Client: The target is a BMERB domain-containing protein from Spiruromorpha.

Target sequence: MQRELEEIEVRKSEVEAVAGDLEKRLRIDAENVWILEQWLLYVEEMNQLKQRENELKLQVREFEVNEEYRNLQQKLKEIQCADANTDATNSESEKSILTRTLAVVEERDALQQQLKEIKERAREHATTEPATLIRLKGASYHNFEPVFI

Starting minibinder: QTFRELFREFVELHMAKWRVWRKGERVGPGSPEAKEFEKELDSLQKLIKEVGARLEELAERAQQ

Computed backbone of the complex, before any changes:
């Protein structure tokens, strides 16, 4: 997961540089659909990289939260096994552990829902822009002046 | 020149959205600035869809 995040950062930098150059060309040749198409393809790649990055960050957080949950359960078991010896200190520690465990469970559930939503949005986004570009390219095939009859 | 004007507007809207998007990437999630950028992105996306639909209609008529 960390290696993929590093690869995403490298690719984002590469895509941003190319998109910047295409943006400058669009400012000069603002009616060029082919430059617009190339620029939008790189912008779309940035959006896809962002979605993948968010998914990976949530997965890393989910792993961390699951590890914390396991550690809290182990600590709770240890206190419950030793409960007969030190009542007041263990009671406050047990309440602290249970309170933190509730927060961790709530965060875990939210992360799982967020991961599900991100995957659904990535599919929806991928299908929206190409139809517009296809129709605009059809109109721009008249790069030469109309023929008079 | 309605097609040229709409196409230029389409390009400018996409460039504006890209710039707002880049600013949002630099500001970290959850800040008040990030929330304002998200609202701005949503507004720009609505305008892009509206102008895009008009461009598609004009382009389809020109091919017929």
């Amino acid at each position: 997961m960390q290696r993929e995040l590093e690869e995403i950062e490298v690719r984002k930098s590469e895509v941003e540089a190319v998109a910047g150059d295409l943006e400058k060309r669009l400012r000069i040749d603002a009616e060029n659909v082919w430059i617009l198409e190339q620029w939008l393809l790189y912008v779309e790649e940035m959006n896809q990289l962002k979605q993948r990055e968010n998914e990976l960050k949530l997965q890393v957080r989910e792993f961390e939260v699951n590890e914390e949950y396991r550690n809290l359960q182990q600590k709770l078991k240890e206190i419950q096994c030793a409960d007969a010896n030190t009542d007041a200190t263990n009671s406050e520690s047990e309440k602290s552990i249970l309170t933190r465990t509730l927060a961790v469970v709530e965060e875990r559930d939210a992360l799982q829902q967020q991961l599900k939503e991100i995957k659904e949005r990535a599919r929806e986004h991928a299908t929206t822009e190409p139809a517009t570009l296809i129709r605009l390219k059809g109109a721009s095939y008249h790069n030469f002046e109309p023929v008079f009859i | 020149q309605t097609f040229r004007e709409l196409f230029r507007e389409f390009v400018e809207l996409h460039m504006a959205k890209w710039r707002v998007w880049r600013k949002g990437e630099r500001v970290g999630p959850g800040s008040p600035e990030a929330k304002e950028f998200e609202k701005e992105l949503d507004s720009l996306q609505k305008l892009i869809k509206e102008v895009g639909a008009r461009l598609e209609e004009l382009a389809e008529r020109a091919q017929q």

Consultant: All structures and effects on binding here are computed, and none has been measured.

Client: The first trial gives the binder leucine in place of Pro29 and aspartate in place of Glu38. What happens?

Consultant: A predicted gain, so both swaps enter the baseline. Neither old residue has a steady contact. Now Leu29, in the loop, rests against target Ile118, while Asp38, in the second helix, forms a salt bridge with target Arg121. Either could be responsible.

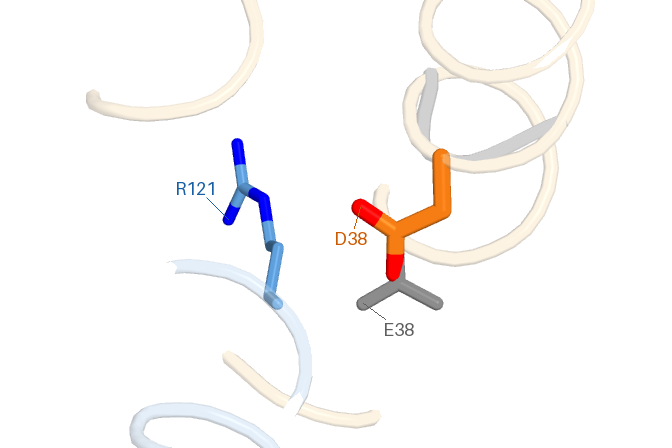
Aspartate in place of Glu38 near target Arg121, with the old binder overlaid on the new pose (old side chain gray, new orange, target residues blue). Dashes in these pictures mark polar contacts in a single prediction; some don't hold up in repeat predictions, and the text doesn't count them.

Client: What about glutamine in place of Glu12 and tyrosine in place of Ile48?

Consultant: The predicted loss is large. Glu12 has no lasting contact and Ile48 only grazes target Glu129. The variant cannot be placed reliably on the target, and those sparse contacts don't explain why.

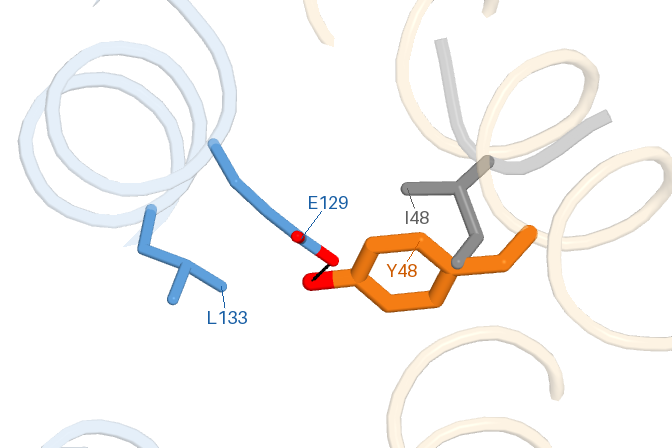
Tyrosine in place of Ile48, beside target Glu129 and Leu133.

Client: And arginine in place of Glu25, with tyrosine in place of Leu41?

Consultant: That brings a large predicted loss. In the baseline, Glu25 lies against target Lys50 and Leu41 against target His125. Arginine might repel the lysine, or tyrosine might crowd the histidine, but the variant's position is too uncertain to tell.

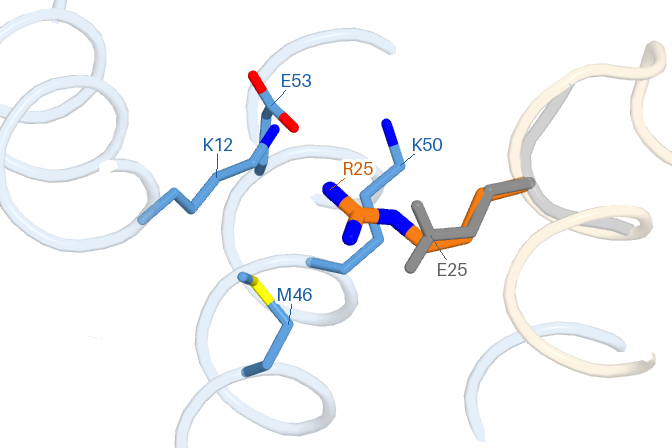
Arginine in place of Glu25, overlaid on the earlier pose near target Lys12, Met46, Lys50 and Glu53.

Client: Suppose we take phenylalanine in place of Leu41 and serine in place of Asp42?

Consultant: Predicted binding suffers a large loss, and no dependable pose emerges. Both original residues meet target His125, Asp42 through a hydrogen bond. Serine removes a like charge near target Glu124, but may be too short to keep that bond.

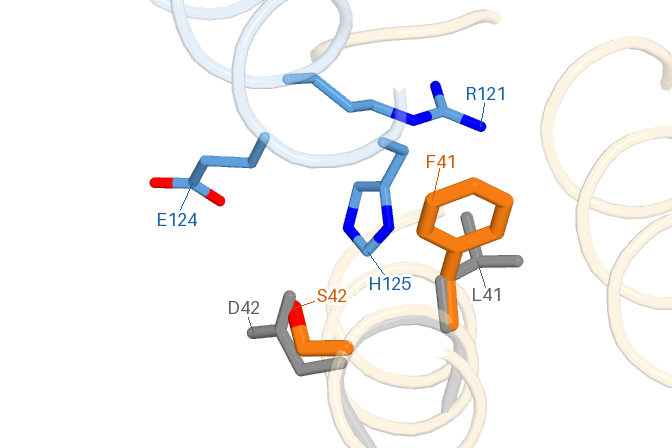
Phenylalanine in place of Leu41 and serine in place of Asp42, overlaid on the earlier pose by target Arg121, Glu124 and His125.

Client: How does proline in place of Phe7 fare with phenylalanine in place of Glu56?

Consultant: It gives a large predicted loss. Phe7, in the first helix, covers target Ala30, Glu31, Val33, Leu36 and Leu136, a mostly nonpolar patch that proline hardly reaches. Proline also tends to disrupt helices. Phe56 trades hydrogen bonds to target Thr132 and a salt bridge to Arg135 for contact with Leu133 and Lys137, and the whole binder shifts.

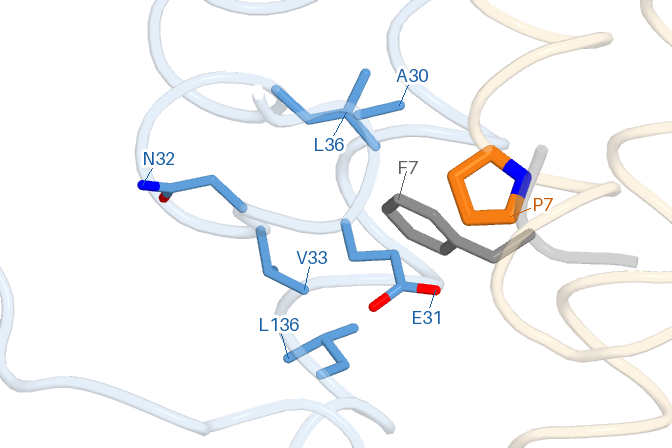
Proline in place of Phe7, among target Ala30, Glu31, Val33, Leu36 and Leu136.

Client: Next, methionine in place of Glu25 and isoleucine in place of Leu29?

Consultant: A predicted loss. Met25 touches target Met46 and Lys50 but has no charge to complement the lysine. Ile29 meets target Asn54 and Leu58 instead of Ile118, and binder Lys17 loses its hydrogen bond to the backbone of target His125. The missing charge is one plausible cause.

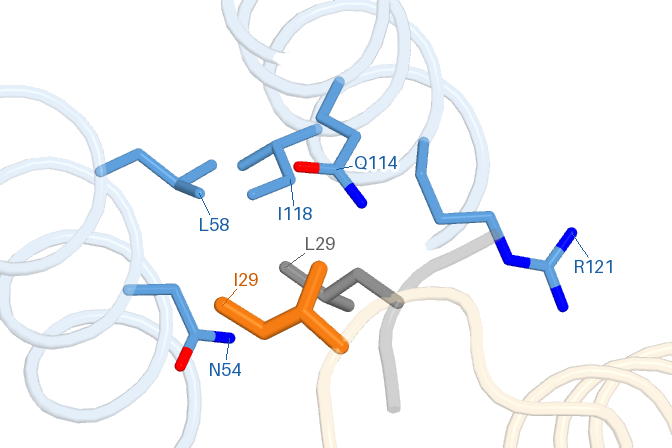
Isoleucine in place of Leu29, with target Asn54, Leu58 and Ile118.

Client: What follows from tyrosine in place of Val11 and arginine in place of Glu56?

Consultant: A large loss is predicted, with no trustworthy placement. Val11 nestles against target Leu26 and Leu36, where tyrosine may be too bulky. Arg56 would also turn the salt bridge with target Arg135 into a meeting of positive charges.

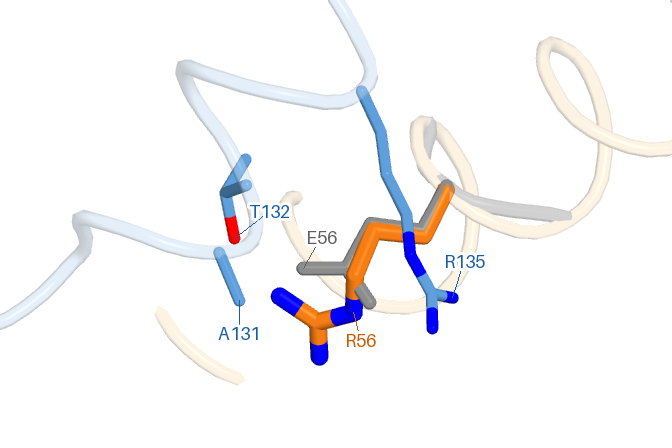
Arginine in place of Glu56, overlaid on the earlier pose near target Ala131, Thr132 and Arg135.

Client: And tryptophan in place of His14, with arginine in place of Glu60?

Consultant: This is a predicted gain, and the baseline takes both. Trp14 keeps the histidine's contacts with target Trp39 and Leu40 and extends to Thr127. Residue 60 only skims target Arg135 before and after, so the larger, more hydrophobic ring is the likelier contributor, though it isn't tested alone. Elsewhere, binder Lys17 gains a hydrogen bond to target His125, and binder Leu29 reaches target Asn54.

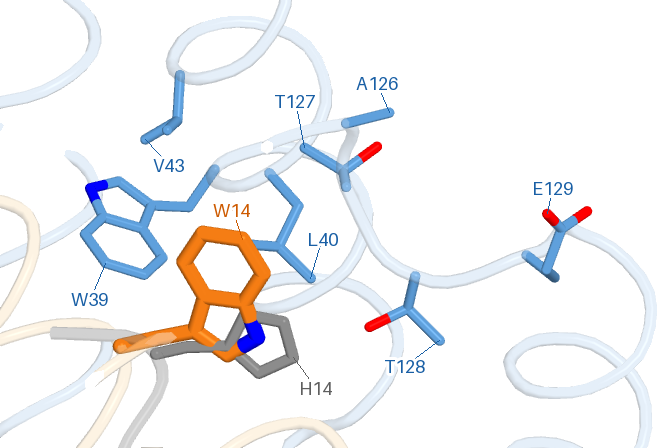
Tryptophan in place of His14, beside target Trp39, Leu40 and Thr127.

Client: How about valine in place of Phe7 and serine in place of Asp42?

Consultant: Together they cause a large predicted loss. Valine keeps target Glu31 but lets go of Val33, Leu36 and Phe144. Serine gives up the aspartate's salt bridge to target Arg121 and hydrogen bond to His125. Each smaller side chain leaves a different patch underused.

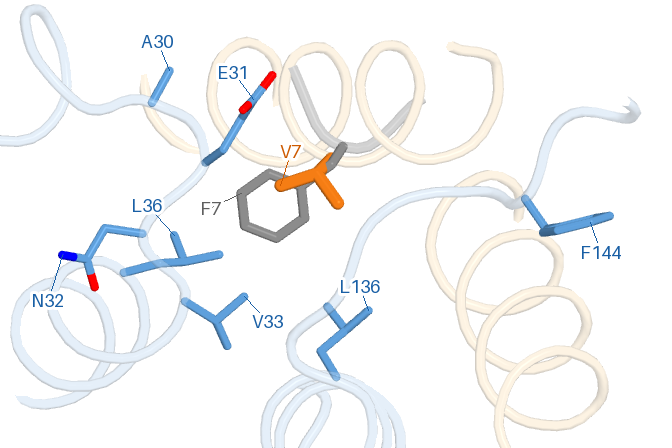
Valine in place of Phe7, with target Glu31, Val33, Leu36 and Phe144.

Client: What does arginine in place of Leu41 do alongside tyrosine in place of Leu58?

Consultant: The prediction is a loss. Leu41 lightly brushes target Arg121 and His125, whereas Arg41 brings a positive charge close to Arg121. Binder position 58 makes no steady contact either way, so repulsion is the more apparent explanation.

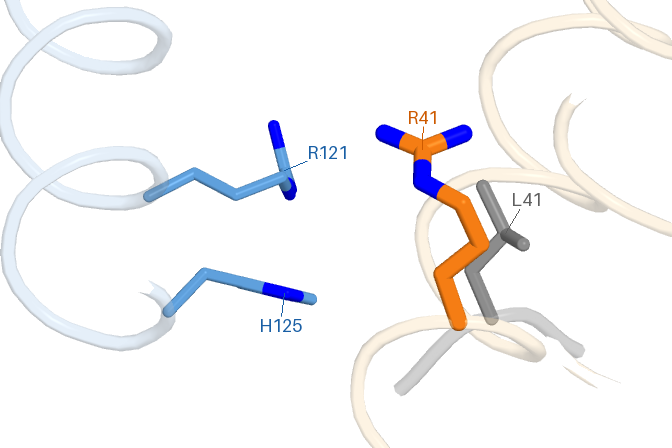
Arginine in place of Leu41, near target Arg121 and His125.

Client: Now glutamine in place of Glu25 and arginine in place of Gly30?

Consultant: Here the predicted loss is large. Glu25 forms a salt bridge with target Lys12 in this baseline, and neutral glutamine retains only a faint touch. Neither residue at position 30 holds the target, although replacing a flexible glycine could reshape the loop.

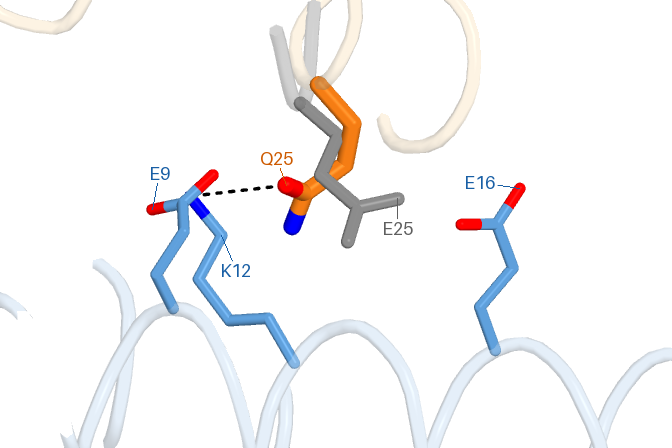
Glutamine in place of Glu25 near target Glu9, Lys12 and Glu16, with the old binder overlaid on the new pose.

Client: And histidine in place of Phe10, with tyrosine in place of Arg22?

Consultant: They produce a predicted loss. Phe10 sits against target Leu36 and Thr128, while the more polar histidine finds no steady partner. Tyr22 lies against target Glu16 and Met46, engaging more than arginine does, but the binder shifts and its Phe3 leaves target Leu136 and Ala139. The new contact apparently cannot compensate.

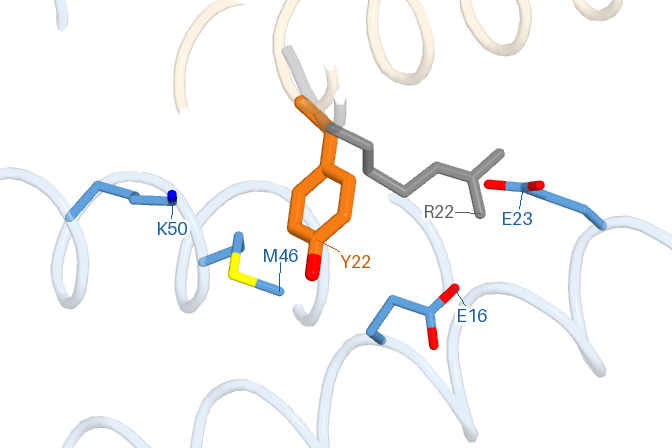
Tyrosine in place of Arg22, with target Glu16, Glu23, Met46 and Lys50.

Client: What comes of leucine in place of Arg19 and phenylalanine in place of Leu41?

Consultant: A large predicted loss, leaving the pose unresolved. Removing Arg19 should ease repulsion with target Arg27, and Leu41 has only slight contact with target Arg121 and His125, so the contacts explain little. Every trial with a ring at 41 has lost heavily, which casts suspicion on phenylalanine.

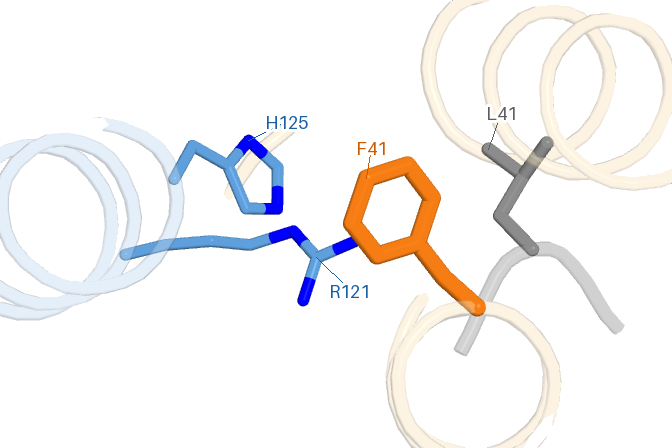
Phenylalanine in place of Leu41, beside target Arg121 and His125.

Client: How about phenylalanine in place of Met15 and glutamate in place of Gly52?

Consultant: The pair yields a predicted gain and joins the baseline. Phe15 meets the same target residues as methionine, Glu23, Leu26, Arg27 and Trp39, perhaps more snugly with its flat ring. Glu52 reaches target Thr132 where glycine has no steady contact, and glutamate generally suits a helix better. Their shares can't be separated.

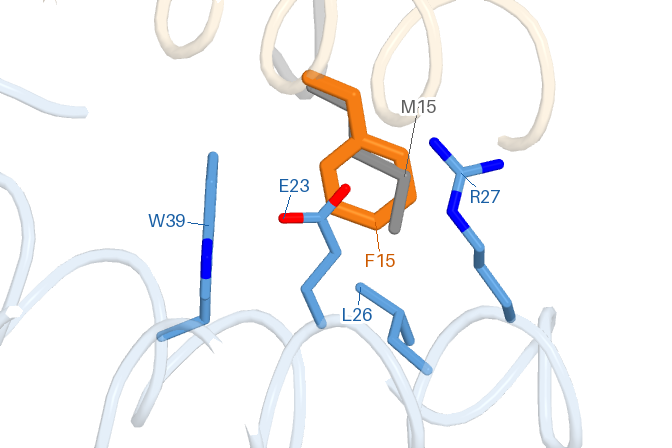
Phenylalanine in place of Met15, among target Glu23, Leu26, Arg27 and Trp39.

Client: And methionine in place of Trp18, with glutamine in place of Leu41?

Consultant: That trial shows a predicted loss. Trp18 spans target Trp39, Val43 and Met46, and the slimmer methionine misses Met46. Gln41, like leucine, only grazes target Arg121 and His125. Reduced hydrophobic coverage may outweigh new polar contacts elsewhere, such as a hydrogen bond from binder Trp21 to target Asn47.

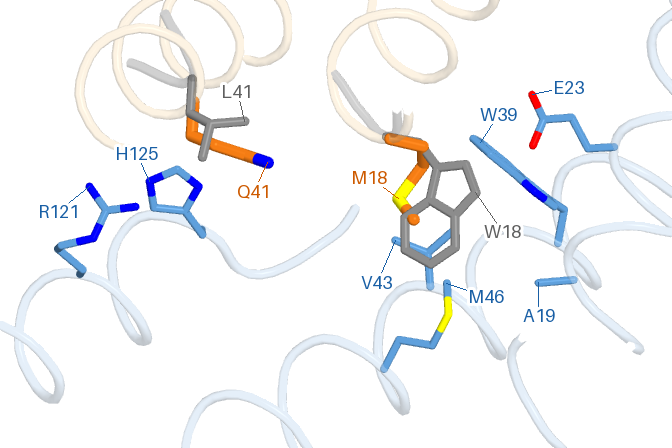
Methionine in place of Trp18 and glutamine in place of Leu41, with target Trp39, Val43, Met46, Arg121 and His125.

Client: What about aspartate in place of Glu25 and alanine in place of Glu56?

Consultant: Predicted binding is essentially unchanged, so the baseline stays. Asp25 preserves the salt bridge to target Lys12 and adds one to Lys50. Ala56 gives up the hydrogen bond to target Thr132 and the bridge to Arg135, but binder Glu52 now hydrogen-bonds to Thr132. The effects may offset each other.

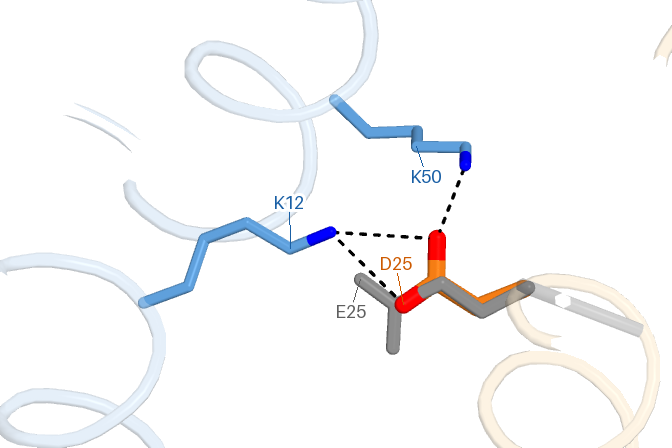
Aspartate in place of Glu25, with target Lys12 and Lys50.

Client: Then proline in place of Glu25 and phenylalanine in place of Ala62?

Consultant: The result is a large predicted loss. Pro25 abandons target Lys12 and Lys50 and may distort the end of the first helix. Phe62 adds only glancing contact with target Ala139 and His142, where alanine has nothing steady.

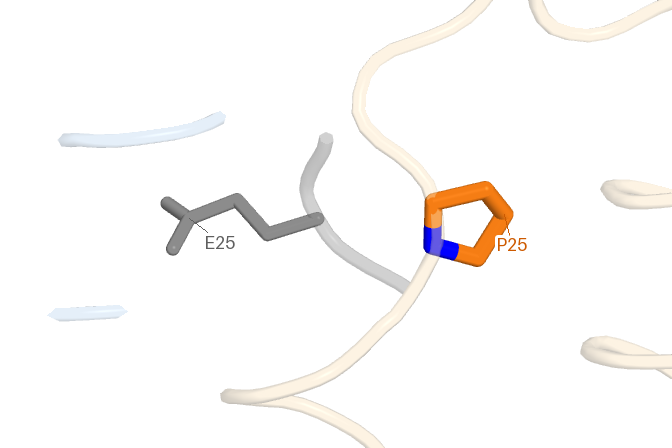
Proline in place of Glu25, with the old binder overlaid on the new pose and no target residue close enough to draw.

Client: And phenylalanine in place of Trp21, with alanine in place of Glu56?

Consultant: No real change is predicted, and neither swap is kept. Phe21 retains tryptophan's contacts with target Met46 and Lys50 and also touches Asn47. Ala56 again drops the polar links to target Thr132 and Arg135, suggesting they are dispensable in this baseline.

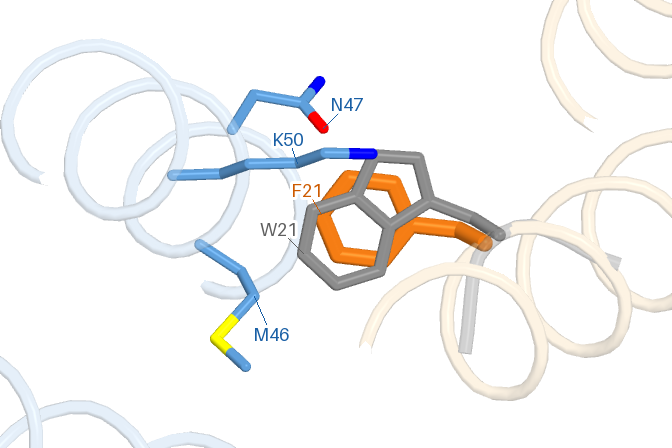
Phenylalanine in place of Trp21, beside target Met46, Asn47 and Lys50.

Client: Which design comes out best overall?

Consultant: The one carrying Trp14, Phe15, Leu29, Asp38, Glu52 and Arg60. It shows a large predicted gain over the start, with a confidently modelled interface.

Its sequence is: QTFRELFREFVELWFAKWRVWRKGERVGLGSPEAKEFDKELDSLQKLIKEVEARLEELARRAQQ

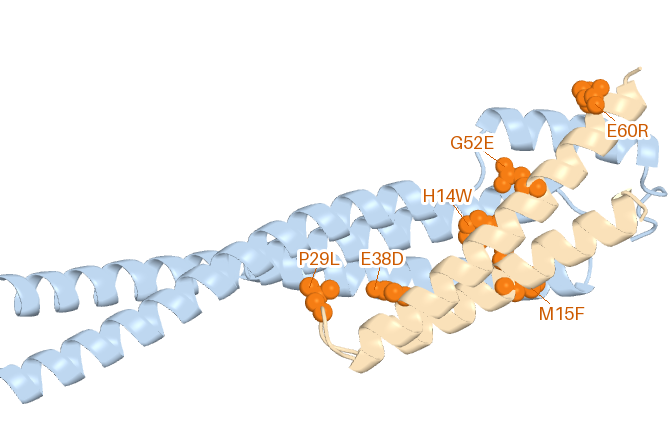
The final complex, with the target pale blue, the binder pale orange and side chains that differ from the start as orange spheres.

Client: So what does this target want from a binder?

Consultant: The predictions favor a hydrophobic, largely aromatic face on the first helix. Binder Phe3, Phe7, Phe10 and Val11 cover the surface that includes target Leu26, Val33, Leu36, Leu136 and Phe144. Large rings at 14, 15 and 18 gather around target Trp39, and either tryptophan or phenylalanine at 21 suits target Met46 and Lys50.

Around that face, they favor an acid at 25 for target Lys12 and Lys50, leucine at 29 near target Asn54 and Leu58, aspartates at 38 and 42 for target Arg121, and glutamate at 52 by target Thr132. Position 56 appears to tolerate alanine.

Since swaps come in pairs, the cautions are inferences. The predictions argue against shrinking the rings at 7, 10 or 18, enlarging Val11, putting proline in the first helix, or placing arginine opposite the target's positive residues. They also favor keeping the negative charges at 25 and 42, and leaving Leu41 alone, since every trial that replaces it gives a predicted loss.